# A nanobody against a mixed-charge face of a NusG-like domain

Some protein surfaces offer a binder an obvious greasy pocket. This one does not. The site on this target, a NusG-like N-terminal domain-containing protein from Flavobacteriales, interleaves lysines and arginines with glutamates, and sets a few hydrophobic side chains among them. A binder has to match positive with negative over a short distance, and still find somewhere to bury its own greasy groups.

The binder is a nanobody, which reaches its target mainly through three loops, CDR1, CDR2 and CDR3. Below, mutants are tried one after another, each compared with the best design so far, called the reference. Structures and outcomes alike are computed, not measured: a model scores predicted interfaces, and whether any of these designs really binds is unknown.

Target sequence: MNTKNWFVLHTKPRNELKVTERLSAIGIEVYAPTRLEVRQWSDRSKKVEVPLLPSMVLVHLDEQDTSKVFQVTGVVRYLFEQGKRACISNDEVLAMKCYLENKFNIEVKNLSEGDIINVPLLNQDAKILKLQGKKCMARLQSLGAVVSFQLS

Starting nanobody: DVQLVESGGGLVQPGGSLRLSCAYSGSTFGITTVDWYRQAPGKERELVAGITIRRFGGADSTNYADSVKGRFTISRDSAKNTVYLQMNSLKPEDTAVYYCNALWGLYDDAYDYWGQGTQVTVSS

Structure prediction before any mutation:
């Protein structure tokens, strides 16, 4: 029974999006979540892509195909946890996509910087870094990535 | 080193329809927006419609100038690296050279690229 899993792949710094392009070109499904940052130019604003998971991309592969990523320049290694490749379920990746598109509001009472919360549907603990109004920045404890989301 | 090729311009009667295409190639992974601008004789270039590209998770988003809302539709075919501008209910004031603009942006680097333009003339 062949089922694909999502694995965490470390990349060289600032190569996340290039590695994504290269892996996609050889037929590997890749998820590298980004945010758009607005830069102001004299005549208009510009939008640039910035990865939300620095030095990491997610790859959707069968176990038998996990070595294929090493054909690609900029790939460093898989992330391992307890002797096994760190694995994220399809449902958890779907939830991550929804969070990153601001489709979830998190209901959390009395939240303060430094608090640790479990991020719903990601099944990950995150440490609150900054609160400003309804906007929240947090670091995922396992992945080390910084994410932003809205509080309800 | 992004190249843009516009096509689909021409002469059309008022009330007619026209579909513009902007095919982009080269280093396309970093493209974050593709916009259509137009410039009529003696006027400044103006934004007509834009599409913000989302490669991972979520749908592209669009924006329109007030003067074209409800009449023009911007869309993208990612497999063909092409952005379309469907122009319906065309009016004489839509007459202009239409330009495709692609914004490339990764990290701290940002560039824009322009097509050569395609003439749209709305006249009876």
């Amino acid at each position: 029974m062949n089922t694909k899993n999502w694995f965490v792949l470390h990349t060289k710094p600032r190569n996340e999006l290039k590695v994504t392009e290269r892996l996609s070109a050889i037929g590997i499904e890749v998820y590298a979540p980004t945010r758009l940052e607005v830069r102001q130019w004299s005549d208009r604003s510009k939008k640039v892509e910035v990865p939300l998971l620095p030095s990491m991309v997610l790859v959707h592969l069968d176990e038998q195909d996990t070595s294929k990523v090493f054909q690609v320049t900029g790939v460093v290694r898989y992330l391992f946890e307890q002797g096994k490749r760190a694995c994220i379920s399809n449902d958890e990746v779907l939830a991550m996509k929804c969070y990153l598109e601001n489709k979830f509001n998190i209901e959390v009472k009395n939240l303060s910087e430094g608090d640790i919360i479990n991020v719903p549907l990601l099944n990950q603990d995150a440490k609150i870094l900054k609160l400003q109004g309804k906007k929240c920045m947090a670091r995922l404890q396992s992945l080390g990535a910084v994410v932003s989301f809205q509080l309800s | 080193d992004v190249q843009l090729v516009e096509s689909g311009g021409g002469l059309v009667q008022p009330g007619g329809s026209l579909r513009l295409s902007c095919a982009y190639s080269g280093s396309t992974f970093g493209i974050t927006t593709v916009d259509w601008y137009r410039q009529a004789p003696g006027k400044e270039r103006e934004l007509v419609a834009g599409i913000t590209i989302r490669r991972f998770g979520g749908a592209d988003s669009t924006n329109y100038a007030d003067s074209v809302k409800g009449r023009f539709t911007i869309s993208r075919d990612s497999a063909k690296n092409t952005v379309y501008l469907q122009m319906n209910s065309l009016k004489p004031e839509d007459t202009a050279v239409y330009y495709c603009n692609a914004l490339w942006g990764l990290y701290d680097d940002a560039y824009d690229y322009w097509g050569q333009g395609t003439q749209v003339t709305v006249s009876s």

Residues are numbered sequentially along each chain as shown, not by an antibody scheme. In the starting model, CDR1 and CDR2 lie over target residues such as Leu17, Glu21, Leu36 and Glu49, while CDR3 reaches Arg14, Trp41, Arg44 and Lys46.

## 1. G105H/Y107W

What happens when two CDR3 positions both take on larger rings, with Gly105 becoming histidine and Tyr107 becoming tryptophan?

The double mutant is computed to be unfavorable. In the reference, the binder's Tyr107 rests against the target's Arg14 and Pro51, and its side chain hydrogen-bonds with Glu16. The backbones of Gly105 and Tyr107 both pair with the backbone of Glu49, and that of Tyr107 also reaches Arg39. The model cannot place either new side chain reliably. Added bulk may disturb this close backbone pairing, but the two mutations cannot be told apart. The starting design remains the reference.

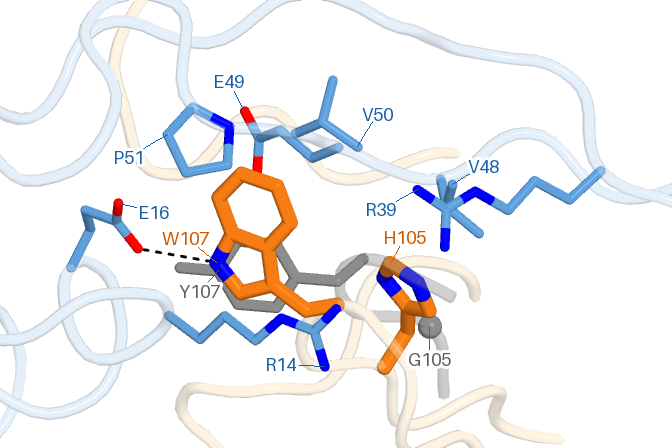
G105H/Y107W in close-up, with the old side chains in gray, the new ones in orange and target residues including Arg14, Glu16, Glu49 and Pro51 in blue. Here and below, any dashes link polar atoms that lie close in one sampled model; the text follows the consensus of the predictions, so the two can differ.

## 2. Y107D

What if Tyr107 becomes aspartate, trading a large aromatic ring for a small acid?

This mutant is expected to be a stronger binder. Tyr107 had its contacts with Arg14, Pro51 and Glu16. Asp107 settles against Arg14, Asn15, Leu17 and Lys18, and its side chain hydrogen-bonds with the target backbone at Glu16, Leu17 and Lys18. The price is a like charge close to Glu16. A compact, charged group probably suits this polar stretch of backbone better than a bulky ring does. Nearby, Leu106 gains packing on Lys18 and Glu21, while Phe29 and Thr32 give up some of theirs. Y107D is carried forward into the reference.

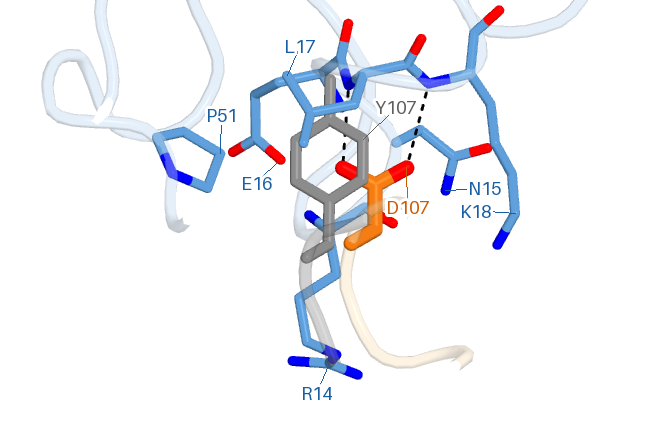
Y107D in close-up, the old binder laid onto the new pose, with target residues Arg14, Asn15, Glu16, Leu17, Lys18 and Pro51.

## 3. F29E

How does the site respond when Phe29, in CDR1, becomes glutamate?

By the model, the mutant is much less likely to bind. Phe29 lies against the target's Thr20 and Glu21 in the reference, and no trustworthy position emerges for the glutamate that replaces it. One plausible cost is charge, since the new acid would sit in a neighborhood that already holds the acidic Glu21. Phe29 stays.

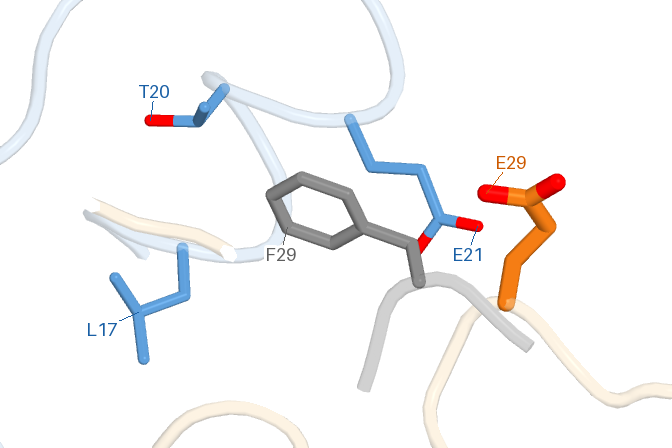
F29E in close-up, with target residues Leu17, Thr20 and Glu21.

## 4. T33I

Can Thr33, also in CDR1, be exchanged for the greasier isoleucine?

The modelled interface deteriorates badly. That is a large effect for a residue that only grazes the target's Lys46 and Lys47, and the contacts do not explain its size. The pose of Ile33 is itself uncertain. A hydrophobic side chain is a poor match for two lysines, which may be part of the story. The reference keeps Thr33.

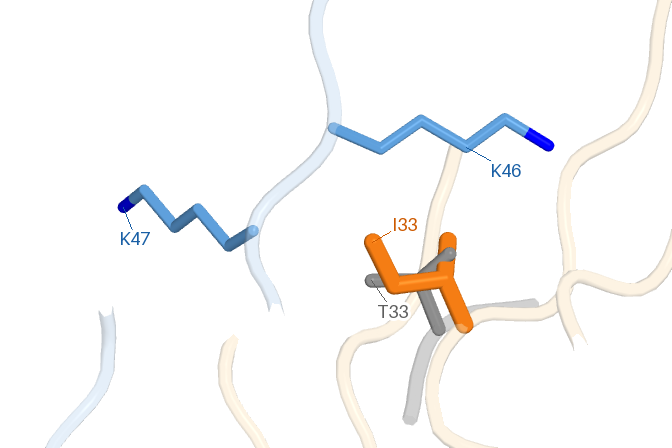
T33I in close-up, with target residues Lys46 and Lys47.

## 5. R54G

What does the interface look like if Arg54, in CDR2, loses its whole side chain and becomes glycine?

It is computed to be strongly unfavorable. Arg54 does several jobs in the reference: its side chain hydrogen-bonds with the backbone of Thr34, packs against Leu36 and forms a salt bridge with Glu49. Glycine has no side chain with which to do any of them, and the loss of the positive charge opposite Glu49 is a likely contributor. The model is unsure how the mutated loop sits. Arg54 is retained.

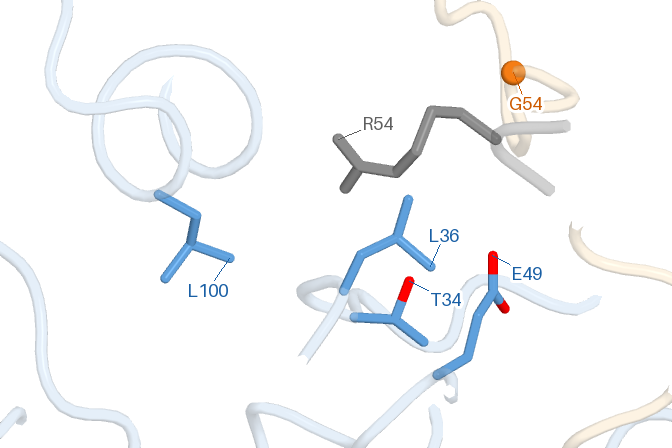
R54G in close-up, with target residues Thr34, Leu36, Glu49 and Leu100.

## 6. D108G

And if Asp108, next door to Asp107 in CDR3, is the one cut back to glycine?

This mutant is expected to be a weaker binder. Asp108 packs on the target's Arg14 and forms a salt bridge with it. Glycine cannot carry that charge, which probably accounts for at least some of the loss, although the position of Gly108 is not well determined. The reference is unchanged.

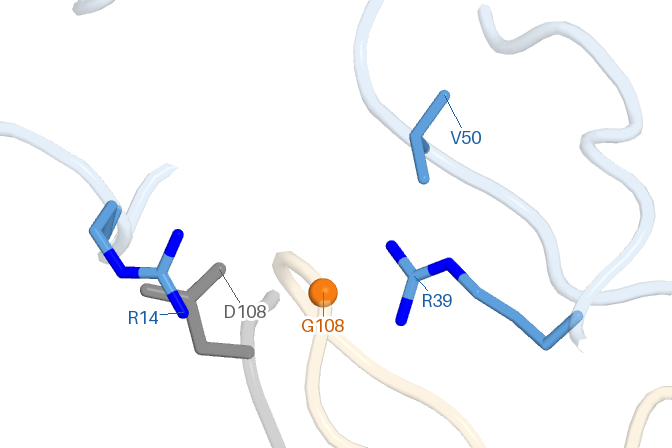
D108G in close-up, with target residues Arg14, Arg39 and Val50.

## 7. G58R/A110Q

What if two small residues grow at once, Gly58 in CDR2 to arginine and Ala110 in CDR3 to glutamine?

The modelled interface improves. Gly58 had little more than a brush with the target's Glu101. Arg58 packs on Glu101, forms a salt bridge with it, and uses its side chain to hydrogen-bond with the backbone of Thr34. Gln110 keeps Ala110's packing on Trp41 and adds Val48. Elsewhere there is some reshuffling: Arg55 swaps a backbone hydrogen bond with Glu49 for a salt bridge to the same residue, while Asp35 and Tyr37 lose their contacts with Lys46 and Arg44. New charge pairing at Glu101 is a reasonable explanation, but the mutations arrive together and the gain cannot be divided between them. Both join Y107D in the reference.

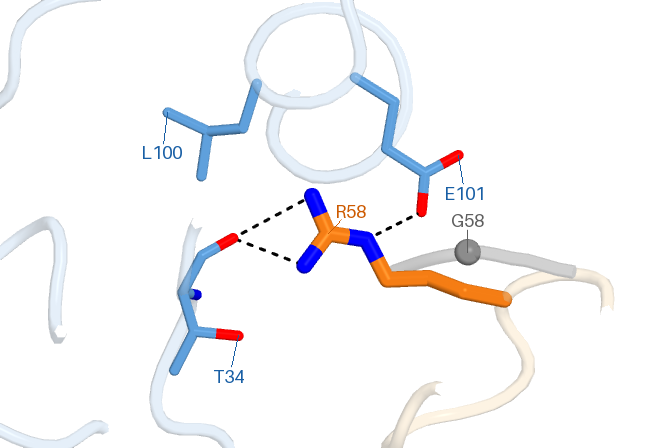
G58R in close-up, with target residues Thr34, Leu100 and Glu101.

## 8. R58F/L106R

Now position 58 changes from arginine to phenylalanine, while Leu106 in CDR3 becomes arginine. Does the site accept this exchange of characters?

The double mutant is, by the model, far less likely to bind. Arg58 had its salt bridge with Glu101 and its hydrogen bond with the backbone of Thr34, and phenylalanine can form no salt bridge. Leu106 had been packed among Leu17, Lys18 and Glu21. Neither replacement is placed with any confidence, and this mutant alone cannot say which mutation does the harm. Neither is kept.

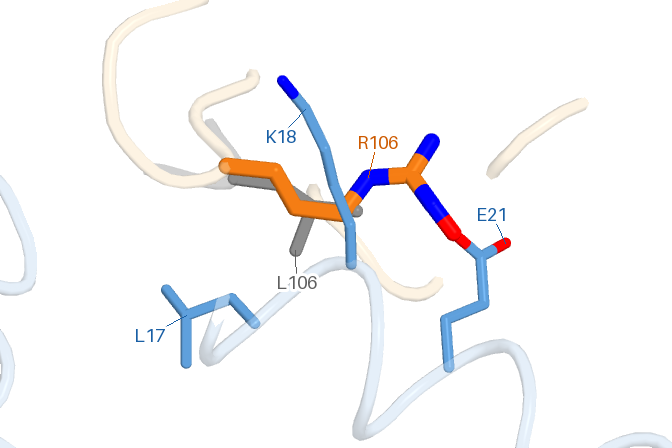
L106R in close-up, from the R58F/L106R mutant, with target residues Leu17, Lys18 and Glu21.

## 9. L106R

What does L106R do by itself, with Arg58 left in place?

It is computed to be strongly unfavorable on its own, so the leucine's replacement is enough to cause a large predicted loss. How much R58F matters remains open. Leu106 offers a greasy surface to the target's Leu17 and to the side chains of Lys18 and Glu21. Arginine would set a positive charge near Lys18 and give up some of that hydrophobic character, a likely reason for the loss, though its modelled pose is unreliable. Leu106 stays in the reference.

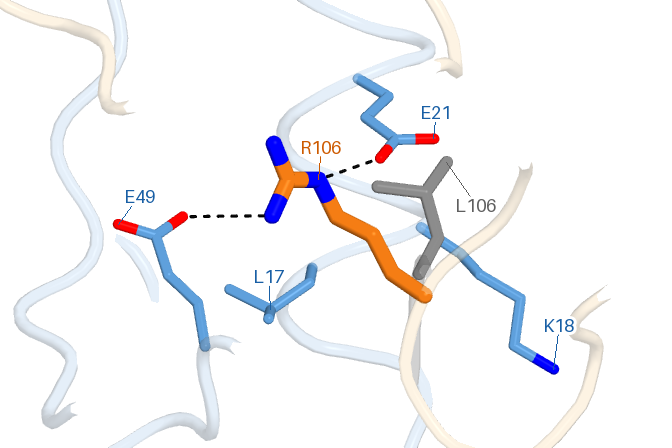
L106R in close-up, with target residues Leu17, Lys18, Glu21 and Glu49.

## 10. D107Y

With Arg58 and Gln110 now present, what if position 107 goes back from aspartate to tyrosine?

The mutant is expected to be a much weaker binder. Asp107 packs on Arg14, Asn15 and Leu17, and its side chain hydrogen-bonds with the backbone of Glu16, Leu17 and Lys18, all while tolerating the nearby charge of Glu16. Tyrosine is much larger and lacks the acid, so it probably cannot take over that network. Where its ring would go is unclear. Asp107 is kept.

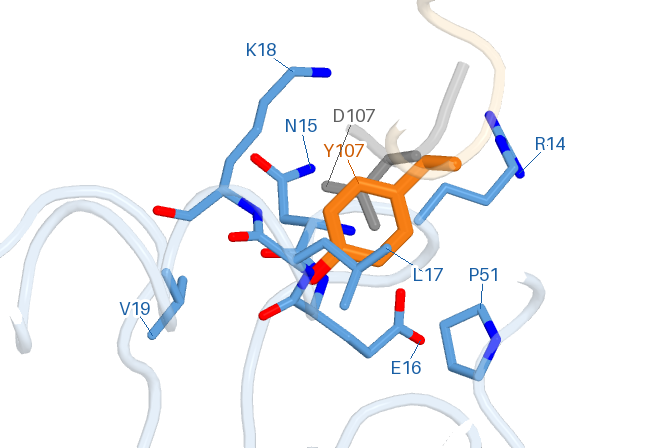
D107Y in close-up, the variant laid onto the earlier design's pose, with target residues including Arg14, Asn15, Glu16, Leu17 and Lys18.

## 11. R54T/L103Q

Suppose Arg54 in CDR2 shrinks to threonine while Leu103 in CDR3 becomes glutamine. What then?

The prediction is essentially unchanged. In this reference Arg54 packs only on Leu36, and Thr54 makes no lasting contact. Leu103 packs on Lys46, whereas Gln103 lightly skims Ser45, Lys46 and Lys47. Two small gains appear elsewhere, with Thr33 packing on Lys47 and Thr52 on Leu36, and these may offset what is lost. Since the mutations come as a pair, one could also be masking the other. The reference stands as it was.

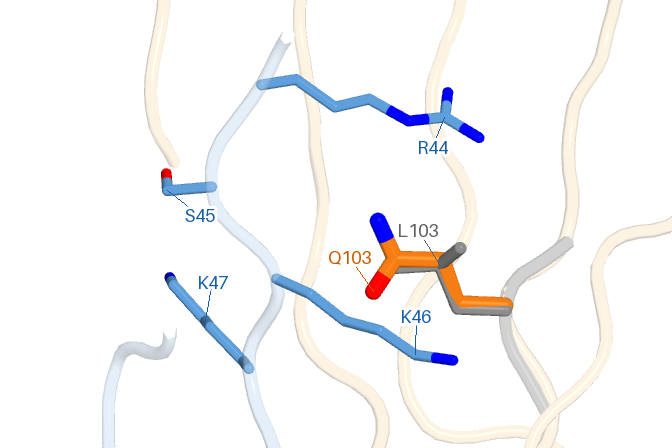
L103Q in close-up, with target residues Arg44, Ser45, Lys46 and Lys47.

## 12. S27T

Is Ser27, at the start of CDR1, interchangeable with its close relative threonine?

Not according to the model, which computes the mutant to be unfavorable. Ser27 hydrogen-bonds with the target's Glu21, and Thr27 loses touch with the target. Threonine still has a hydroxyl, so its extra bulk may be what interferes. Asp35 regains a salt bridge with Lys46 and Tyr37 its packing on Arg44, but these do not rescue the prediction. Ser27 remains.

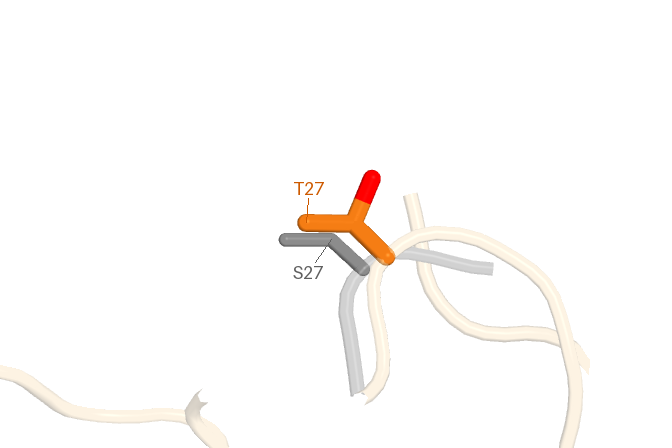
S27T in close-up, the old binder laid onto the new pose, with no target residue close enough to be drawn.

## 13. F29E

The reference now contains Arg58 and Gln110, which it lacked when position 29 was last examined. What does F29E do in this setting?

Here the mutant is more likely to bind, by the model. Phe29 packs on Thr20 and Glu21, while Glu29 touches only Glu21, a residue of its own charge. The notable change is at the binder's Arg55, whose salt bridge moves from Glu49 to Glu21 as its backbone hydrogen-bonds with Glu49. A positive charge at Glu21 may offset the repulsion between the two acids. Thr52 also gains packing on Leu36. Why the same mutation fares so differently in the two settings is not settled by the contacts. F29E is carried forward.

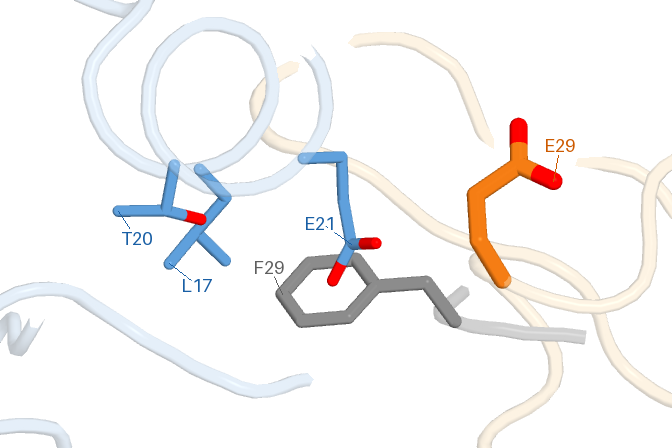
F29E in close-up, in the design carrying Arg58 and Gln110, with target residues Leu17, Thr20 and Glu21.

## 14. L103S

What if Leu103, in CDR3, is trimmed to the small, polar serine?

The modelled interface improves, even though the residue itself touches less. Leu103 packs on the target's Trp41 and Lys46, and Ser103 keeps only Lys46. Around it, Thr33 gains packing on Lys47 and the backbone of Tyr111 hydrogen-bonds with Lys46, at the cost of Arg55's backbone bond with Glu49. A small polar residue may simply be more at ease beside lysines than a greasy one. L103S enters the reference.

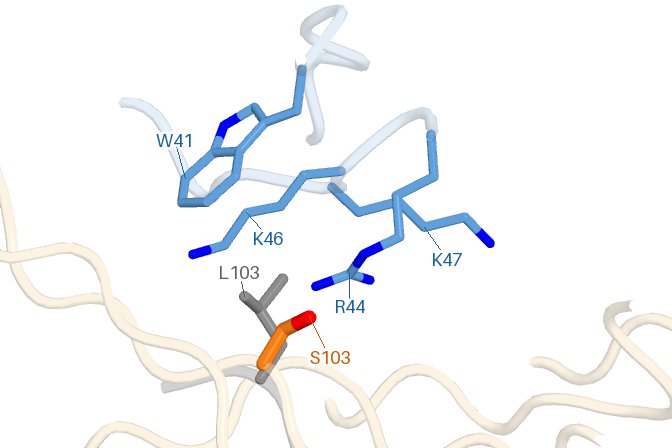
L103S in close-up, with target residues Trp41, Arg44, Lys46 and Lys47.

## 15. R54L/R55N

Can CDR2 do without its neighboring arginines, with Arg54 becoming leucine and Arg55 asparagine?

This pair is computed to be strongly unfavorable. Arg54 packs on Leu36 and forms a salt bridge with Glu49; Arg55 packs on Leu17 and Glu49 and forms a salt bridge with Glu21. Leucine and asparagine are both uncharged, so two target glutamates probably lose their partners at once. The new side chains have no dependable pose, and the mutant does not show which arginine matters more. Both are retained.

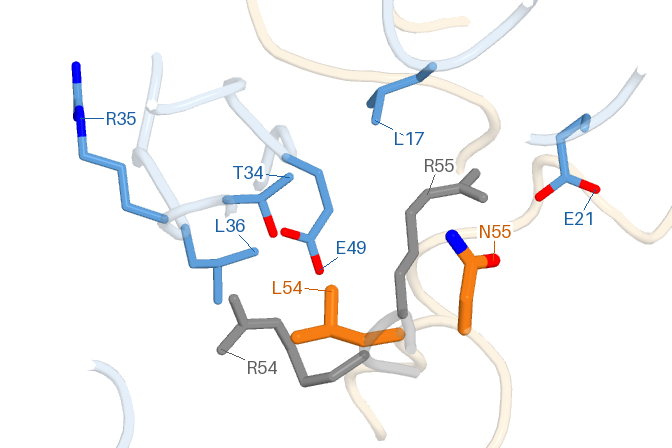
R54L/R55N in close-up, the variant laid onto the earlier design's pose, with target residues including Leu17, Glu21, Leu36 and Glu49.

## 16. E29F

With Ser103 in place, what happens if Glu29 returns to phenylalanine?

The mutant is expected to be a weaker binder. Phe29 actually touches more of the target, packing on Thr20 as well as Glu21. But Arg55 shifts its salt bridge from Glu21 back to Glu49 and loses its packing there, and Thr52 leaves Leu36. The likely lesson is that the acid at 29 helps through the charges around it more than through its own contacts. Glu29 stays.

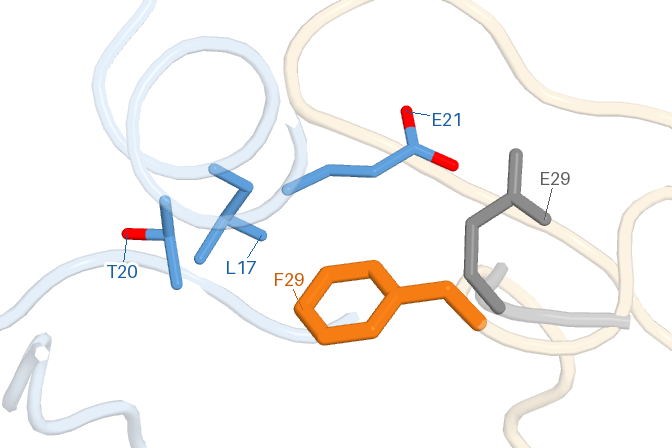
E29F in close-up, with target residues Leu17, Thr20 and Glu21.

## 17. E29F/D112T

What if the same E29F is joined by D112T, which replaces an acid near the end of CDR3 with threonine?

Now the modelled interface deteriorates severely. Phe29 behaves much as it does alone, and Arg55 again turns from Glu21 to Glu49. In addition, Asp112 loses salt bridges with the target's Arg44 and Lys46, Thr112 finds no stable contact, and Thr52 drops its hydrogen bond with Lys47. Because E29F alone brings a smaller predicted loss, D112T probably adds to it, plausibly by removing a negative charge between two positive ones. The reference keeps both acids.

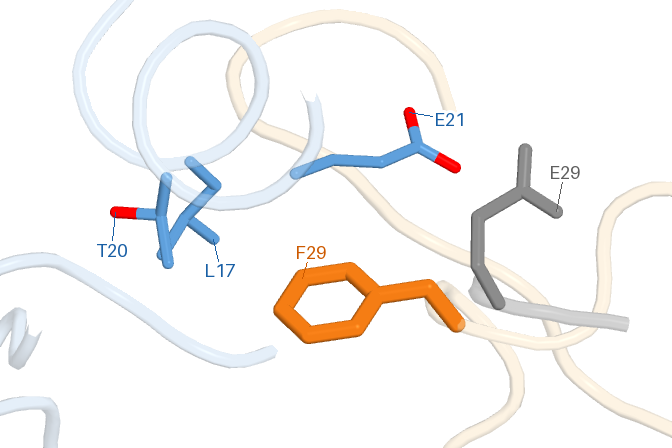
E29F in close-up, from the E29F/D112T mutant, with target residues Leu17, Thr20 and Glu21.

## 18. D107Y

Does tyrosine fit at position 107 now that Glu29 and Ser103 are part of the design?

The mutant is, by the model, much less likely to bind. Asp107 packs along Arg14, Asn15, Glu16, Leu17 and Lys18, with its side chain still hydrogen-bonded to the backbone of the last three. The tyrosine has no well-defined place. As before, its size and missing charge are the likely obstacles. The reference is unchanged.

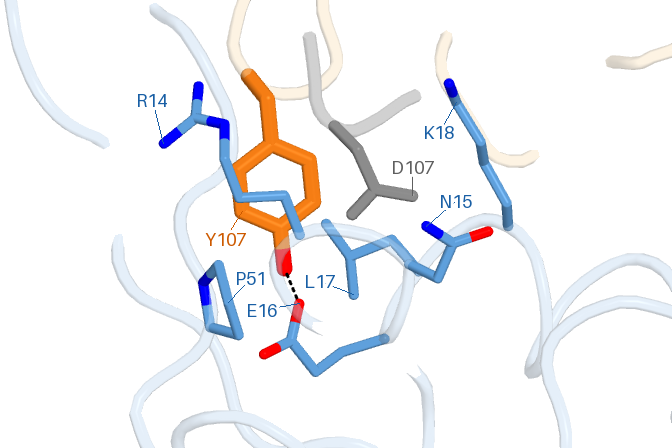
D107Y in close-up, with target residues Arg14, Asn15, Glu16, Leu17, Lys18 and Pro51.

## The best design

The overall best is the reference set by L103S. It differs from the starting nanobody by F29E, G58R, L103S, Y107D and A110Q, and is expected to be a much stronger binder than the start.

Final nanobody: DVQLVESGGGLVQPGGSLRLSCAYSGSTEGITTVDWYRQAPGKERELVAGITIRRFGRADSTNYADSVKGRFTISRDSAKNTVYLQMNSLKPEDTAVYYCNASWGLDDDQYDYWGQGTQVTVSS

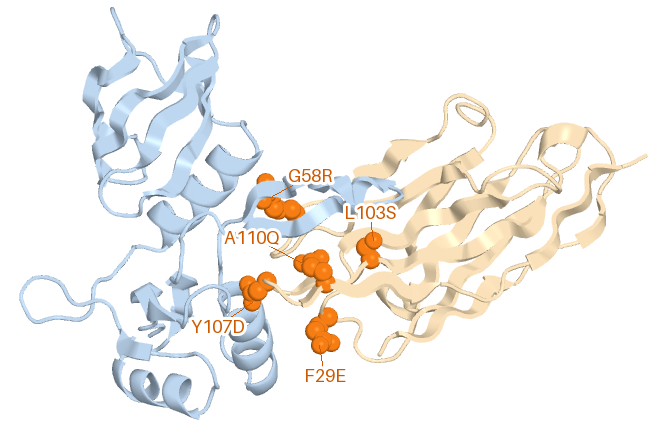
The whole final complex, with the target in pale blue, the binder in pale orange and the side chains that differ from the start as orange spheres.

## What this target wants from a binder

The predictions favor a binder that answers the target's charges one by one. CDR3 supplies the acids. Position 107 wants a compact aspartate that can reach the backbone from Glu16 to Lys18; tyrosine does worse there in each setting tried. Asp108 answers Arg14, and Asp112 answers Arg44 and Lys46, though the evidence for Asp112 comes from a double mutant.

CDR2 supplies the positive charge. Arg54 and Arg55 face Glu49 and Glu21, and losing both is costly. Glycine at 54 is poor too, yet threonine there, paired with L103Q, made no difference, so the need for Arg54 may depend on its surroundings. Arg58 looks useful near Thr34 and Glu101, but it arrived together with Gln110, so neither has proven its worth alone.

Between these charges, position 106 wants a greasy leucine against Leu17, not an arginine. Position 103, beside Lys46, favors a small serine over leucine. CDR1 is the touchiest region: Thr33 and Ser27 are best left alone, and glutamate at 29 is favored only in the later designs.

What to avoid, then, is bulk at 107, a positive charge at 106, and the removal of charges that already have partners. It also pays to retest: F29E shows that a mutation's predicted value can reverse when its surroundings change.